# Side-chain replacements in a nanobody against GTP-dependent dephospho-CoA kinase

The target was the GTP-dependent dephospho-CoA kinase of *Sulfolobus acidocaldarius*, an enzyme of coenzyme A synthesis.

Target sequence: MPRSLRAELSKPYGVLFINENKLKQFLINKSNSRLITVGDVVTQTILKFHIKPFLAIVDGKTKRKLVKENFGQFEYIKVKNEPGLIRLSTIREIKDILVHNENDKILMVDGEEDLLVIPVVIYGNFGDIIIYGQPNAGVVVTLNNDFLKRRVLEIFKKFQVTSC

Starting nanobody: EVQLLESGGGEVQPGGSLRLSCAASGFTFSKNAMSWYRQAPGKQREWVSTIYSGGFAVYAESVKGRFTISRDNAKNTLYLQMSSLRAEDTAVYYCAKLESVRRRGFWLLLEPDYWGQGTLVTVKP

Predicted complex (target, then binder):
């Protein structure tokens, strides 16, 4: 994750700093909002609360066996996202899920998933709850809004489009 | 009918190990998330660990690295391997079957709907 993106996403525009019981209470009271997790650790945290999010974006770390089985309600979608990049085909997949309100998806990323918080903010709805990991700082909880979208779009413009 | 039968409890010294089992019947075991909970005397029942149908496991912070939850879908059995036991681990341990409670909106909450009778684990001071 670029340093400017880390700094920008840790700013106080809906950031909750870590108390798991308060986080659980907050989430239980927000069941009408879409819940999106980005990262294995934050997804594990949400699963500790016995919550299956609207969308989970995780990397397929090699030691973790991909669970191909539907947990009754989840579909697994495999995508690629090279380190330090935001792959266009992966952006399209995220956009399709968020714009078409496609419940119960797990996006299995071959590569790095942390930069994918960018398209989640950009294409997500106002009021979406976005949970992502911050190295050495814990878990960030953000309510998506127009201010955040504008800030993330400015960061996204700094990415150089590269042909493969 | 759903039945959950725990076994494997007992008395152990600090630093010791125990393996709990929960034999399940009356439902499609392989399709359900399963949990262990525990209740110390005079305290509220607390969550210990959950294993989802695909084998993904999560743990309470107090037991992480010491306890391992597992399942054998062929035998309809849930396990809890407990290691490095401490006095504060003394409790009645309960097996629980989780059921989906769909909330209005876009995500699911799972809650216990059936419990076993419990098995007592005592770790000597």
């Amino acid at each position: 994750m670029p340093r400017s993106l880390r700094a920008e996403l840790s700013k106080p525009y809906g950031v909750l700093f870590i108390n798991e019981n308060k986080l659980k209470q907050f989430l239980i009271n927000k069941s009408n909002s879409r819940l999106i997790t980005v990262g294995d650790v934050v997804t594990q945290t949400i699963l500790k609360f016995h919550i299956k999010p609207f969308l989970a974006i995780v990397d397929g770390k090699t030691k973790r066996k991909l669970v191909k089985e539907n947990f009754g309600q989840f579909e697994y979608i495999k995508v690629k996202n090279e380190p330090g990049l935001i792959r266009l085909s992966t952006i399209r997949e995220i956009k399709d899920i968020l714009v078409h309100n496609e419940n119960d998806k797990i996006l299995m990323v071959d590569g790095e998933e942390d930069l994918l918080v960018i398209p989640v903010v950009i294409y997500g709805n106002f009021g979406d709850i976005i949970i992502y990991g911050q190295p050495n700082a814990g878990v960030v909880v953000t309510l998506n809004n127009d201010f955040l979208k504008r800030r993330v779009l400015e960061i996204f413009k700094k990415f150089q489009v590269t042909s493969c | 009918e759903v039945q959950l039968l725990e076994s494997g409890g007992g008395e152990v010294q600090p630093g010791g190990s125990l393996r709990l089992s929960c034999a399940a019947s009356g439902f499609t075991f392989s399709k359900n998330a399963m949990s262990w909970y525990r209740q110390a005397p005079g305290k509220q029942r607390e969550w210990v660990s959950t294993i989802y149908s695909g084998g993904f496991a999560v743990y309470a912070e107090s037991v992480k690295g010491r306890f391992t939850i597992s399942r054998d879908n062929a035998k309809n059995t849930l396990y809890l391997q407990m290691s490095s036991l401490r006095a504060e681990d003394t409790a009645v341990y309960y097996c629980a079957k989780l059921e989906s409670v769909r909330r209005r909106g876009f995500w699911l909450l799972l809650e216990p709907d059936y419990w076993g009778q419990g098995t007592l684990v005592t770790v000597k001071p």

The site centred on target Leu47 and Lys48, in a helix, and the following His50–Phe54 loop, flanked by Leu27–Leu35 and Asn70–Phe74. Numbering is sequential along each chain and follows no antibody scheme. All structures and binding effects were computed, not measured, and may be mistaken. Each trial was compared with the parent, the best design up to that point.

## Trial 1: N32Y/W107R/L108I/L110T

In CDR3, binder Trp107 lay against target Leu27, Lys30, Ser31, Leu35 and Ile51, while Leu108 and Leu110 formed backbone hydrogen bonds with target Lys52 and His50. Binder Asn32 had no stable contact.

Computed binding went down, and no reliable pose emerged. Arginine probably suited the largely hydrophobic patch poorly, although its effect was not isolated.

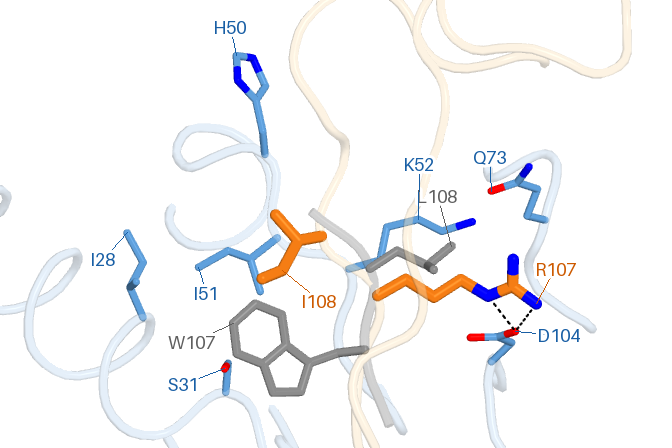
W107R/L108I near target Ser31, Ile51 and Lys52, with old side chains gray, new ones orange and target residues blue. These views use one predicted model apiece and draw its polar contacts as dashes; a bond that most other predictions lack is treated as absent in the text.

## Trial 2: F56L

Phe56, in the binder's CDR2, rested on target helix residues Gln44 and Leu47. The replacement was predicted to be advantageous and was kept. Leu56 retained the Leu47 contact, and binder Arg104 gained a hydrogen bond to target Asn32. A smaller hydrophobic side chain apparently sufficed against this helix.

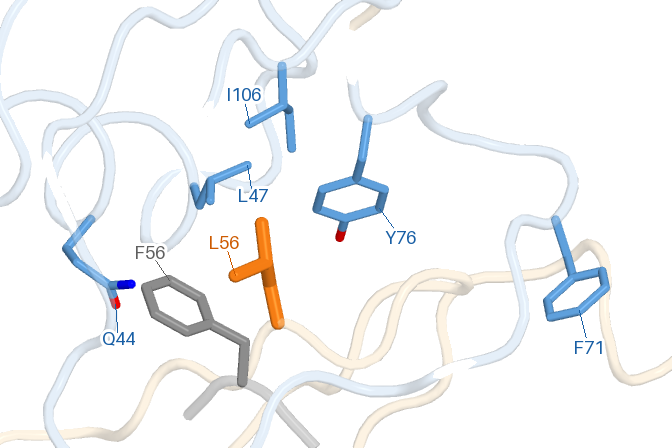
F56L beside target Gln44 and Leu47.

## Trial 3: R104Q/L109N

Binder Arg104 hydrogen-bonded to target Asn32, and Leu109 grazed target Ile28 and Phe49–Ile51. A large predicted loss followed. The pair removed a charge and a hydrophobic group, but without a dependable pose the cause remained unclear.

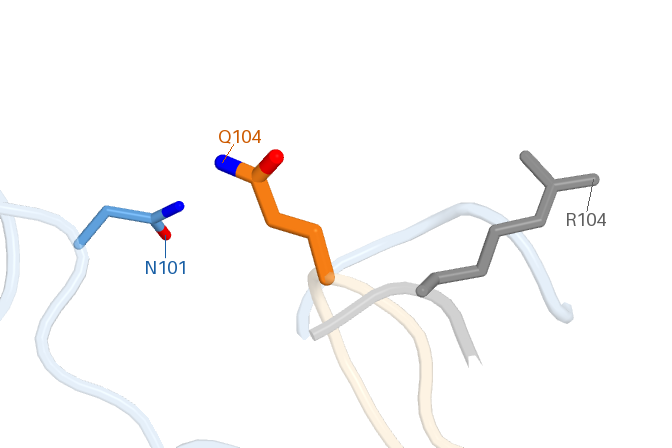
R104Q near target Asn101, with the old binder laid onto the new pose.

## Trial 4: N32Q/L109Q

Binder Asn32, in CDR1, only brushed target Gln73, and Leu109 was in similarly light contact around target His50. The replacements were predicted to be tolerated, and the parent stayed.

Gln109 hydrogen-bonded to the backbone of target Phe49, while binder Trp47 lost its bond to target His50. Gains and losses across the interface may have cancelled.

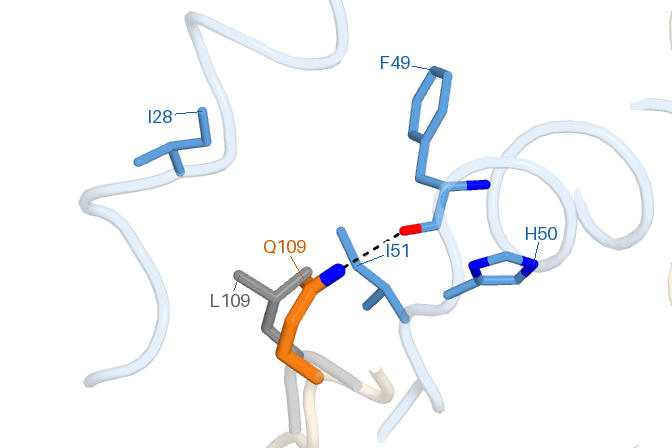
L109Q beside target Ile28, Phe49, His50 and Ile51.

## Trial 5: A57K/R103M/R104P/L108Y

Binder Ala57 skimmed target Gln44, Arg103 had no consistent partner, Arg104 bonded to target Asn32, and Leu108 held target Lys52 through packing and a backbone bond. Computed binding dropped sharply. The nanobody could not be placed reliably, so no single replacement could be blamed.

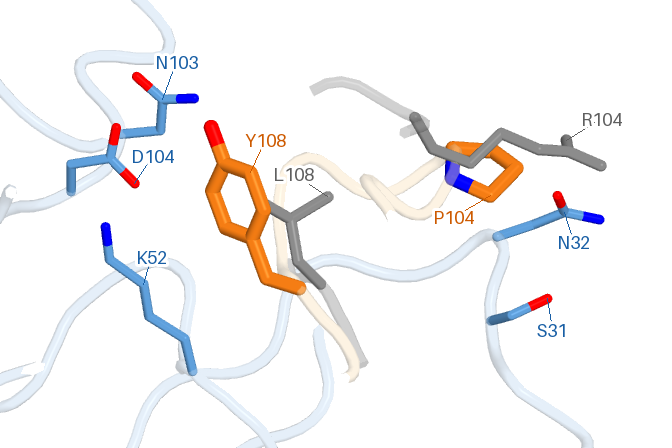
L108Y/R104P near target Ser31, Asn32 and Lys52.

## Trial 6: Y52W/R104P/L108I

Tyr52, in the binder's CDR2, touched target Leu47 and Phe74 and hydrogen-bonded to the Leu47 backbone. Binder Arg104 and Leu108 engaged target Asn32 and Lys52. Computed binding was essentially unchanged, and the set was not kept.

In a shifted pose, Trp52 covered target Leu47 and His50–Lys52, and Pro104 met target Asn32. Ile108 lacked the backbone bond to Lys52, possibly offsetting the broader packing.

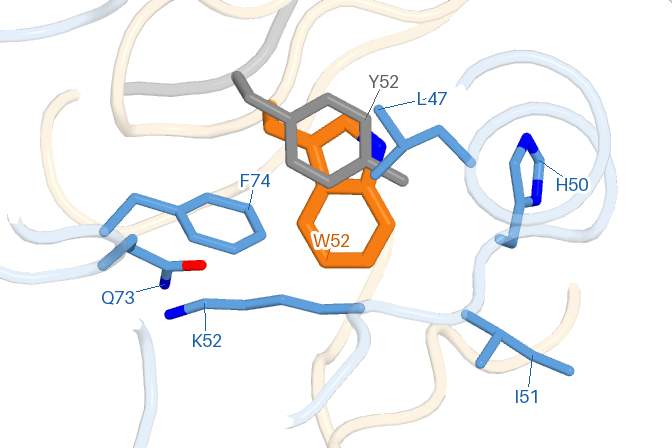
Y52W among target Leu47, His50, Ile51 and Lys52.

## Trial 7: Y52W/R104P

The same replacements of binder Tyr52, on target Leu47 and Phe74, and Arg104, on target Asn32, were made with Leu108 intact. This gave a predicted gain and a new parent.

Trp52 spanned target Leu47, His50–Lys52, Gln73 and Phe74, and binder Ser53 bonded to Gln73. Pro104 made only faint contact. The larger indole plausibly helped, though neither replacement was tested alone. Comparison with trial 6 marked Ile108 as unfavorable here.

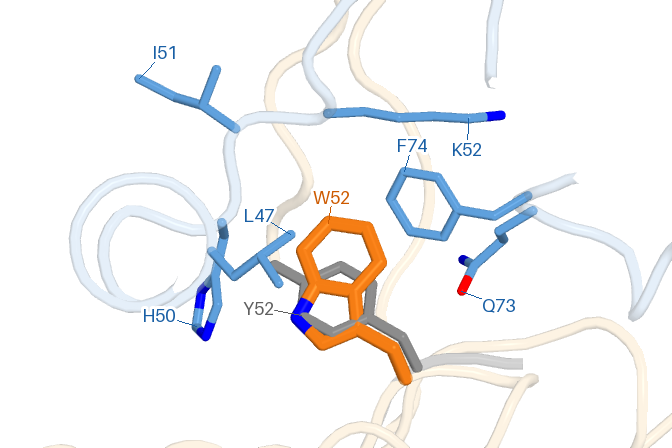
Y52W with target Leu47, Lys52, Gln73 and Phe74.

## Trial 8: F106S

Phe106, in the binder's CDR3, leaned on target loop residues Ser33 and Arg34. Computed binding went up slightly, and serine was carried forward. Ser106 contacted target Arg34 and Phe54, suggesting that this partly polar spot did not require an aromatic ring.

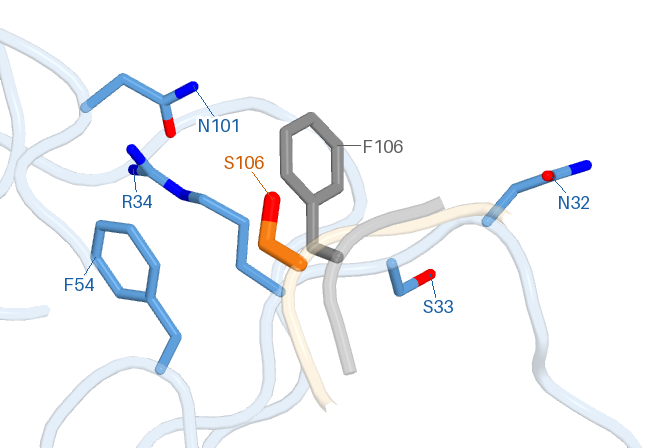
F106S beside target Ser33, Arg34 and Phe54.

## Trial 9: L110T

Binder Leu110 paired with target His50 through the backbone. Its replacement was predicted to be severely damaging.

Thr110 kept that bond and packed against His50, but binder Trp47 lost its His50 bond, and Trp52 left target Ile51. Threonine branches next to the backbone and may have disturbed the surrounding fit.

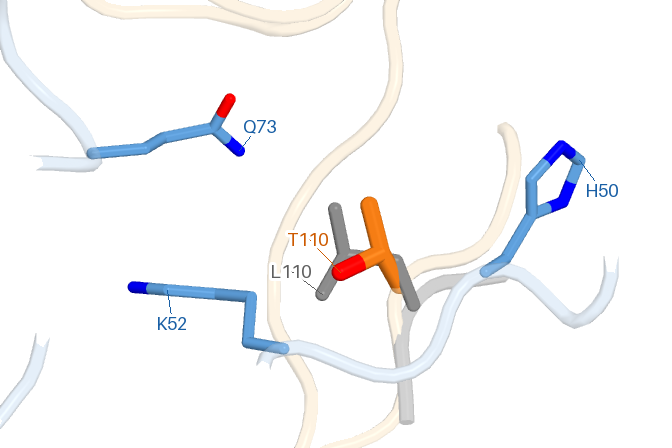
L110T near target His50, Lys52 and Gln73.

## Trial 10: K31N/N32Y/R103M/L110S

Binder Lys31 and Asn32 lightly touched target Gln73, Arg103 had no stable contact, and Leu110 bonded to the target His50 backbone. The set was predicted to be neutral and was not adopted.

Ser110 preserved the backbone bond, Met103 reached target Ser31, and neither CDR1 residue made lasting contact. Leucine was thus dispensable at 110 in this combination, hinting that threonine's shape mattered more than its polarity.

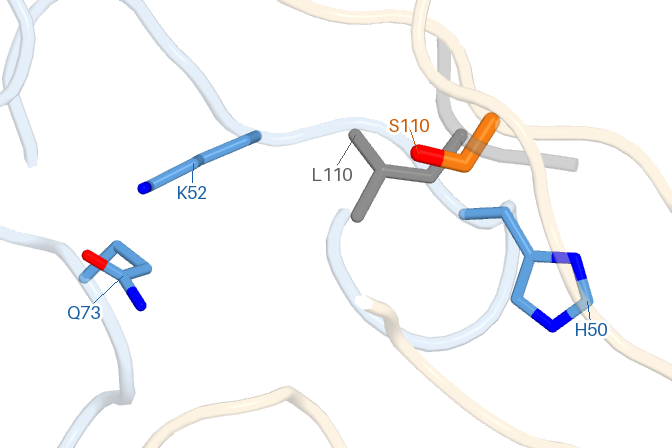
L110S near target His50, Lys52 and Gln73.

## Trial 11: V101I/R103M/S106F

Binder Val101 and Arg103 lacked steady partners, whereas Ser106 touched target Arg34 and Phe54. The result was a large predicted loss.

The pose moved, placing Phe106 on the target patch around Leu27, Leu35 and Ile51, and Met103 on target Ser31. Binder Trp47 came away from target His50, but it also did so in neutral trial 10, so that alone did not explain the loss.

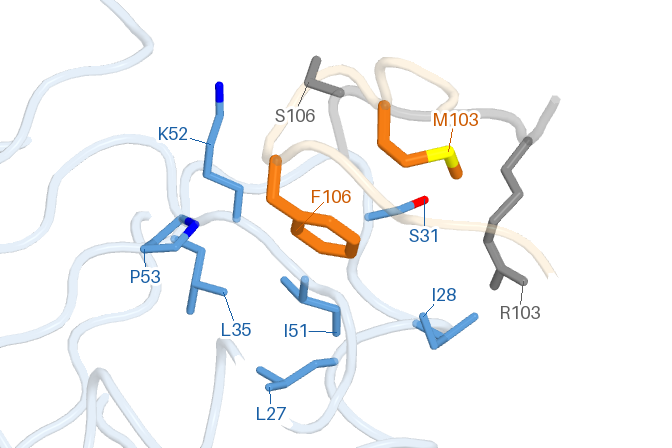
S106F/R103M near target Leu27, Ser31 and Ile51, with the old binder laid onto the new pose.

## Trial 12: N32Y/A57K/S106F

Binder Asn32 grazed target Gln73, Ala57 had no regular contact, and Ser106 sat against target Arg34 and Phe54. Computed binding fell steeply.

Phe106 lay on target Ser33 and Arg34, and Lys57 approached target Lys65. Repulsion between the lysines may have contributed.

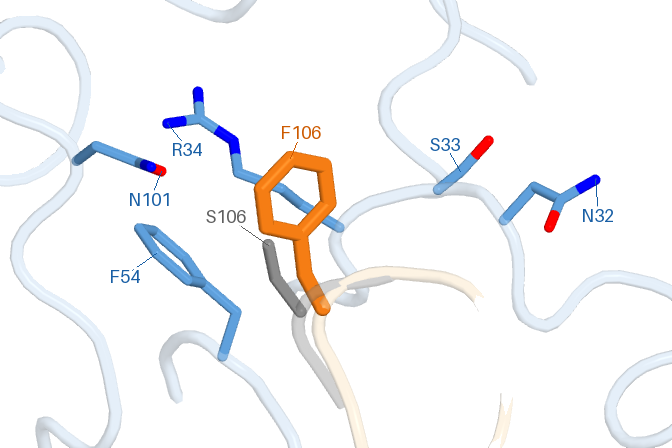
S106F beside target Ser33, Arg34 and Phe54.

## Trial 13: L56A/R103G/S106F/L110T

In the parent, binder Leu56 touched target Tyr76, Ser106 met target Arg34 and Phe54, and Leu110 bonded to target His50; Arg103 was unengaged. The combination was predicted to be highly damaging and gave no trustworthy pose. It included L110T, already costly alone, and glycine may also have loosened CDR3.

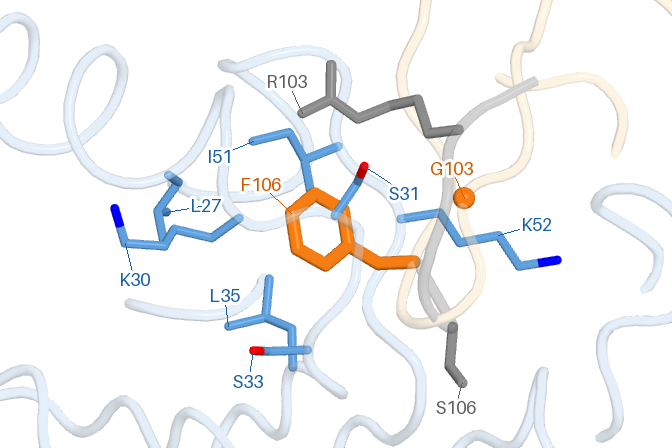
S106F/R103G near target Leu27, Ser31 and Leu35.

## Trial 14: N32H/A33Q/L56D/L109H

Binder Asn32 and Ala33 brushed target Gln73, Leu56 rested on target Tyr76, and Leu109 skimmed target Phe49–Ile51. A heavy predicted loss resulted, with the pose unresolved. Putting a charged aspartate at a hydrophobic contact was one possible cause.

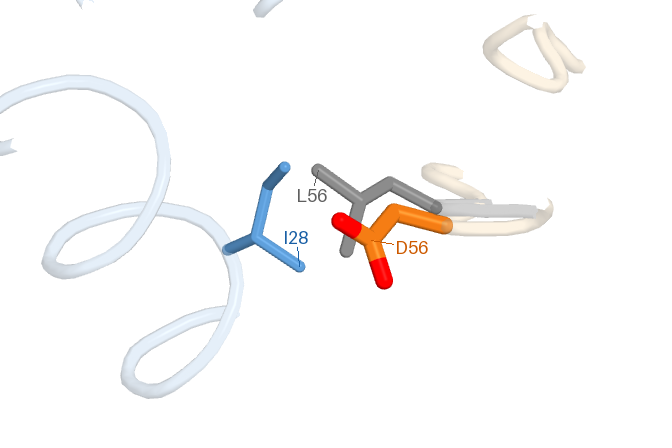
L56D with target Ile28, the old binder laid onto the new pose.

## Trial 15: R103G/S106F/L108I/L110T

Binder Leu108 and Leu110 supplied the backbone bonds to target Lys52 and His50, Ser106 touched target Arg34 and Phe54, and Arg103 had no fixed partner. Computed binding went far down, leaving no reliable pose. Isoleucine and threonine, both β-branched and unfavorable earlier, may have disrupted the backbone pairing.

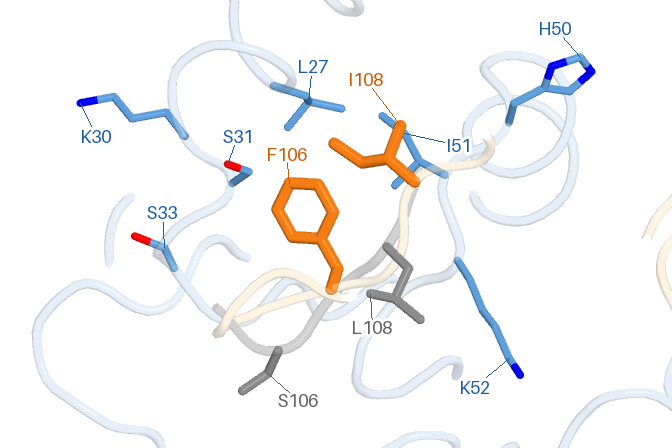
S106F/L108I near target Ser31, His50 and Lys52.

## Trial 16: A57K/R103M/S106F/L108Y

Binder Ala57 and Arg103 made no lasting contacts, Ser106 adjoined target Arg34 and Phe54, and Leu108 held target Lys52. The set was predicted to be advantageous and became the parent.

Tyr108 preserved both the packing and the backbone bond with Lys52. Phe106 touched target Arg34, Phe54 and Asn101, Met103 met target Ser31, and Lys57 grazed target Asn70. Added packing may have helped, but credit could not be divided. All four replacements had appeared in losing sets, suggesting that their effects depended on context.

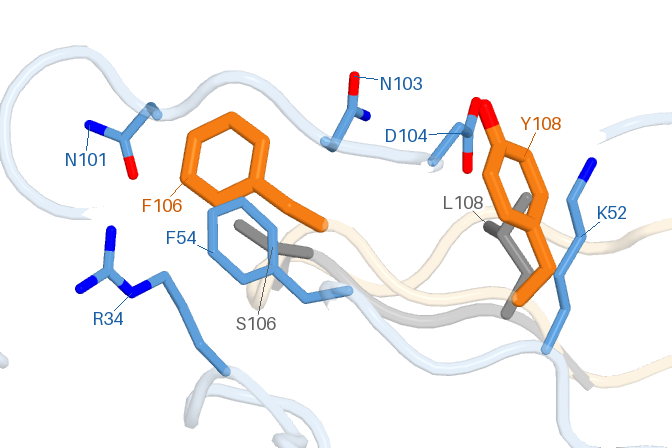
S106F/L108Y beside target Arg34, Lys52, Phe54 and Asn101.

## Trial 17: F106Y

Binder Phe106 lay against target Arg34, Phe54 and Asn101. Adding a hydroxyl caused a large predicted loss, and no dependable pose remained. Since serine had been acceptable in an earlier parent, the difficulty was probably the extra length or a polar group at the ring's tip.

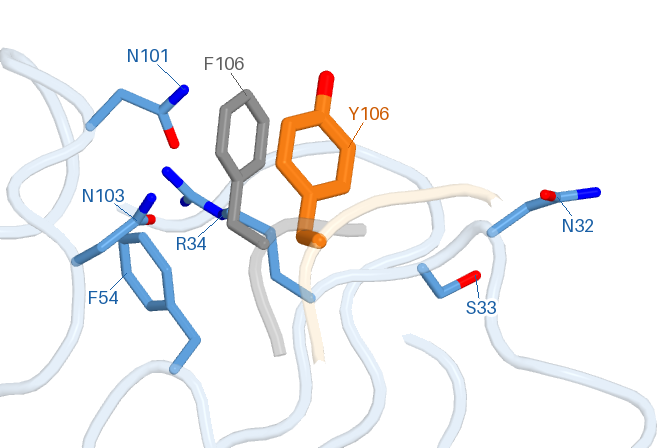
F106Y near target Arg34, Phe54 and Asn101.

## Trial 18: K31N

Lys31, in the binder's CDR1, made only marginal contact with target Gln73. Computed binding went down markedly.

Asn31 settled on target Gly72, while binder Leu56 left target Asn70 and Pro104 left target Ser31 and Asn32. Other contacts formed, however, and the size of the loss was not clearly explained.

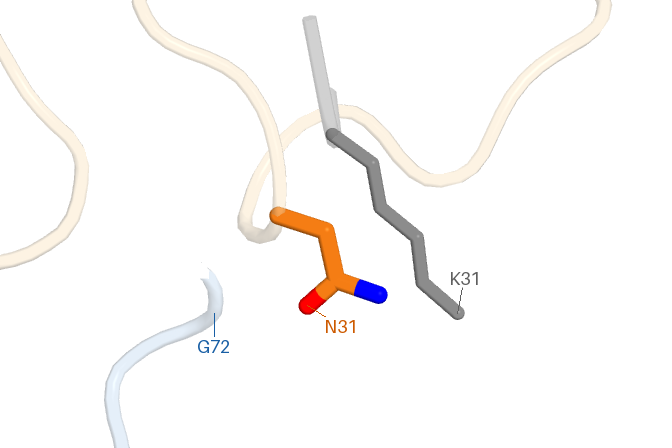
K31N beside target Gly72.

## Trial 19: N32Y/S100E/V101I

Binder Asn32 in CDR1 and Ser100 and Val101 in CDR3 had no stable target contacts. Their replacement brought a predicted gain and was kept.

None of the new residues engaged the target steadily either. The pose shifted, with binder Gly54 forming a backbone bond to target Gln73 and Leu56 moving onto target Lys52 and Phe74. The effect was presumably indirect, perhaps through loop shape.

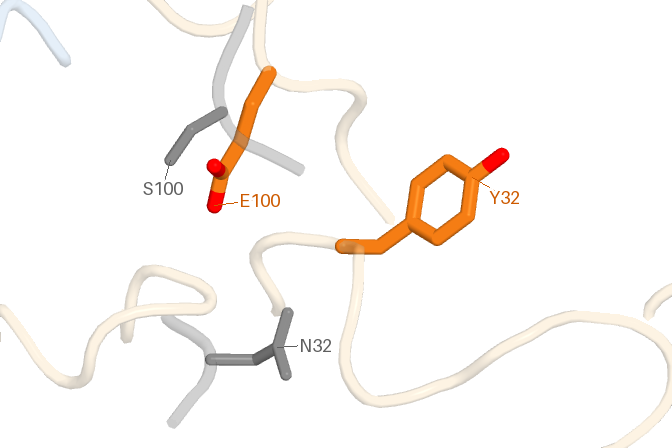
S100E/N32Y, with no target residue close enough to be drawn.

## The final design and what the target favored

The design from trial 19 was the best overall, with predicted binding far above the start and a confidently modelled interface. It carried N32Y/Y52W/F56L/A57K/S100E/V101I/R103M/R104P/L108Y.

Final sequence: EVQLLESGGGEVQPGGSLRLSCAASGFTFSKYAMSWYRQAPGKQREWVSTIWSGGLKVYAESVKGRFTISRDNAKNTLYLQMSSLRAEDTAVYYCAKLEEIRMPGFWYLLEPDYWGQGTLVTVKP

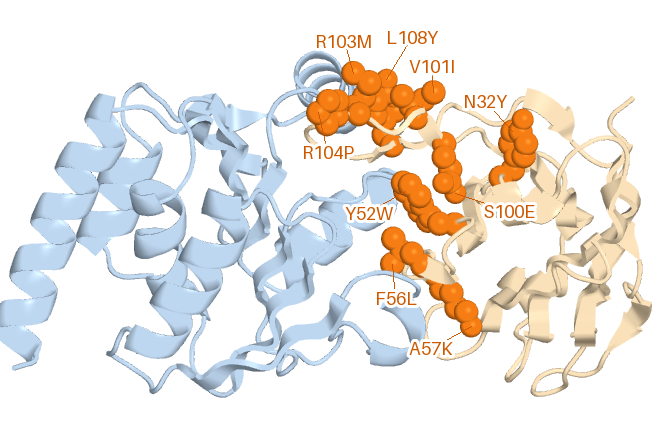
The final complex, with the target pale blue, the binder pale orange and side chains that differ from the start as orange spheres.

The predictions favored a binder that surrounded target His50–Lys52. Binder Trp47 and Thr50 combined packing with hydrogen bonds to His50, and a broad aromatic, Trp52, covered all three residues. Aliphatic side chains suited the flanks, with binder Leu56 on target Lys52, Phe71 and Phe74 and Val58 on target Leu47 and Lys48. Binder Glu61 formed a salt bridge with Lys48, while the Gly54 and Lys57 backbones paired with target Gln73 and Asn70.

In CDR3, the models favored backbone pairing plus an aromatic ring on the target Leu27, Leu35 and Ile51 patch. These features persisted although the residues supplying them changed. Binder Phe106 finally occupied the patch in place of Trp107, while Trp107 and Leu109 took over the bonds to target Lys52 and His50. Binder Tyr108 added packing on target Ile28, Ser31 and Ile51.

The predictions disfavored β-branched replacements at binder positions 108 and 110, tyrosine at 106 and asparagine at 31. Evidence against charged residues at 56 and 107 was weaker, as it came only from combined replacements. Each of these preferences arose in a particular parent and may change when the pose moves.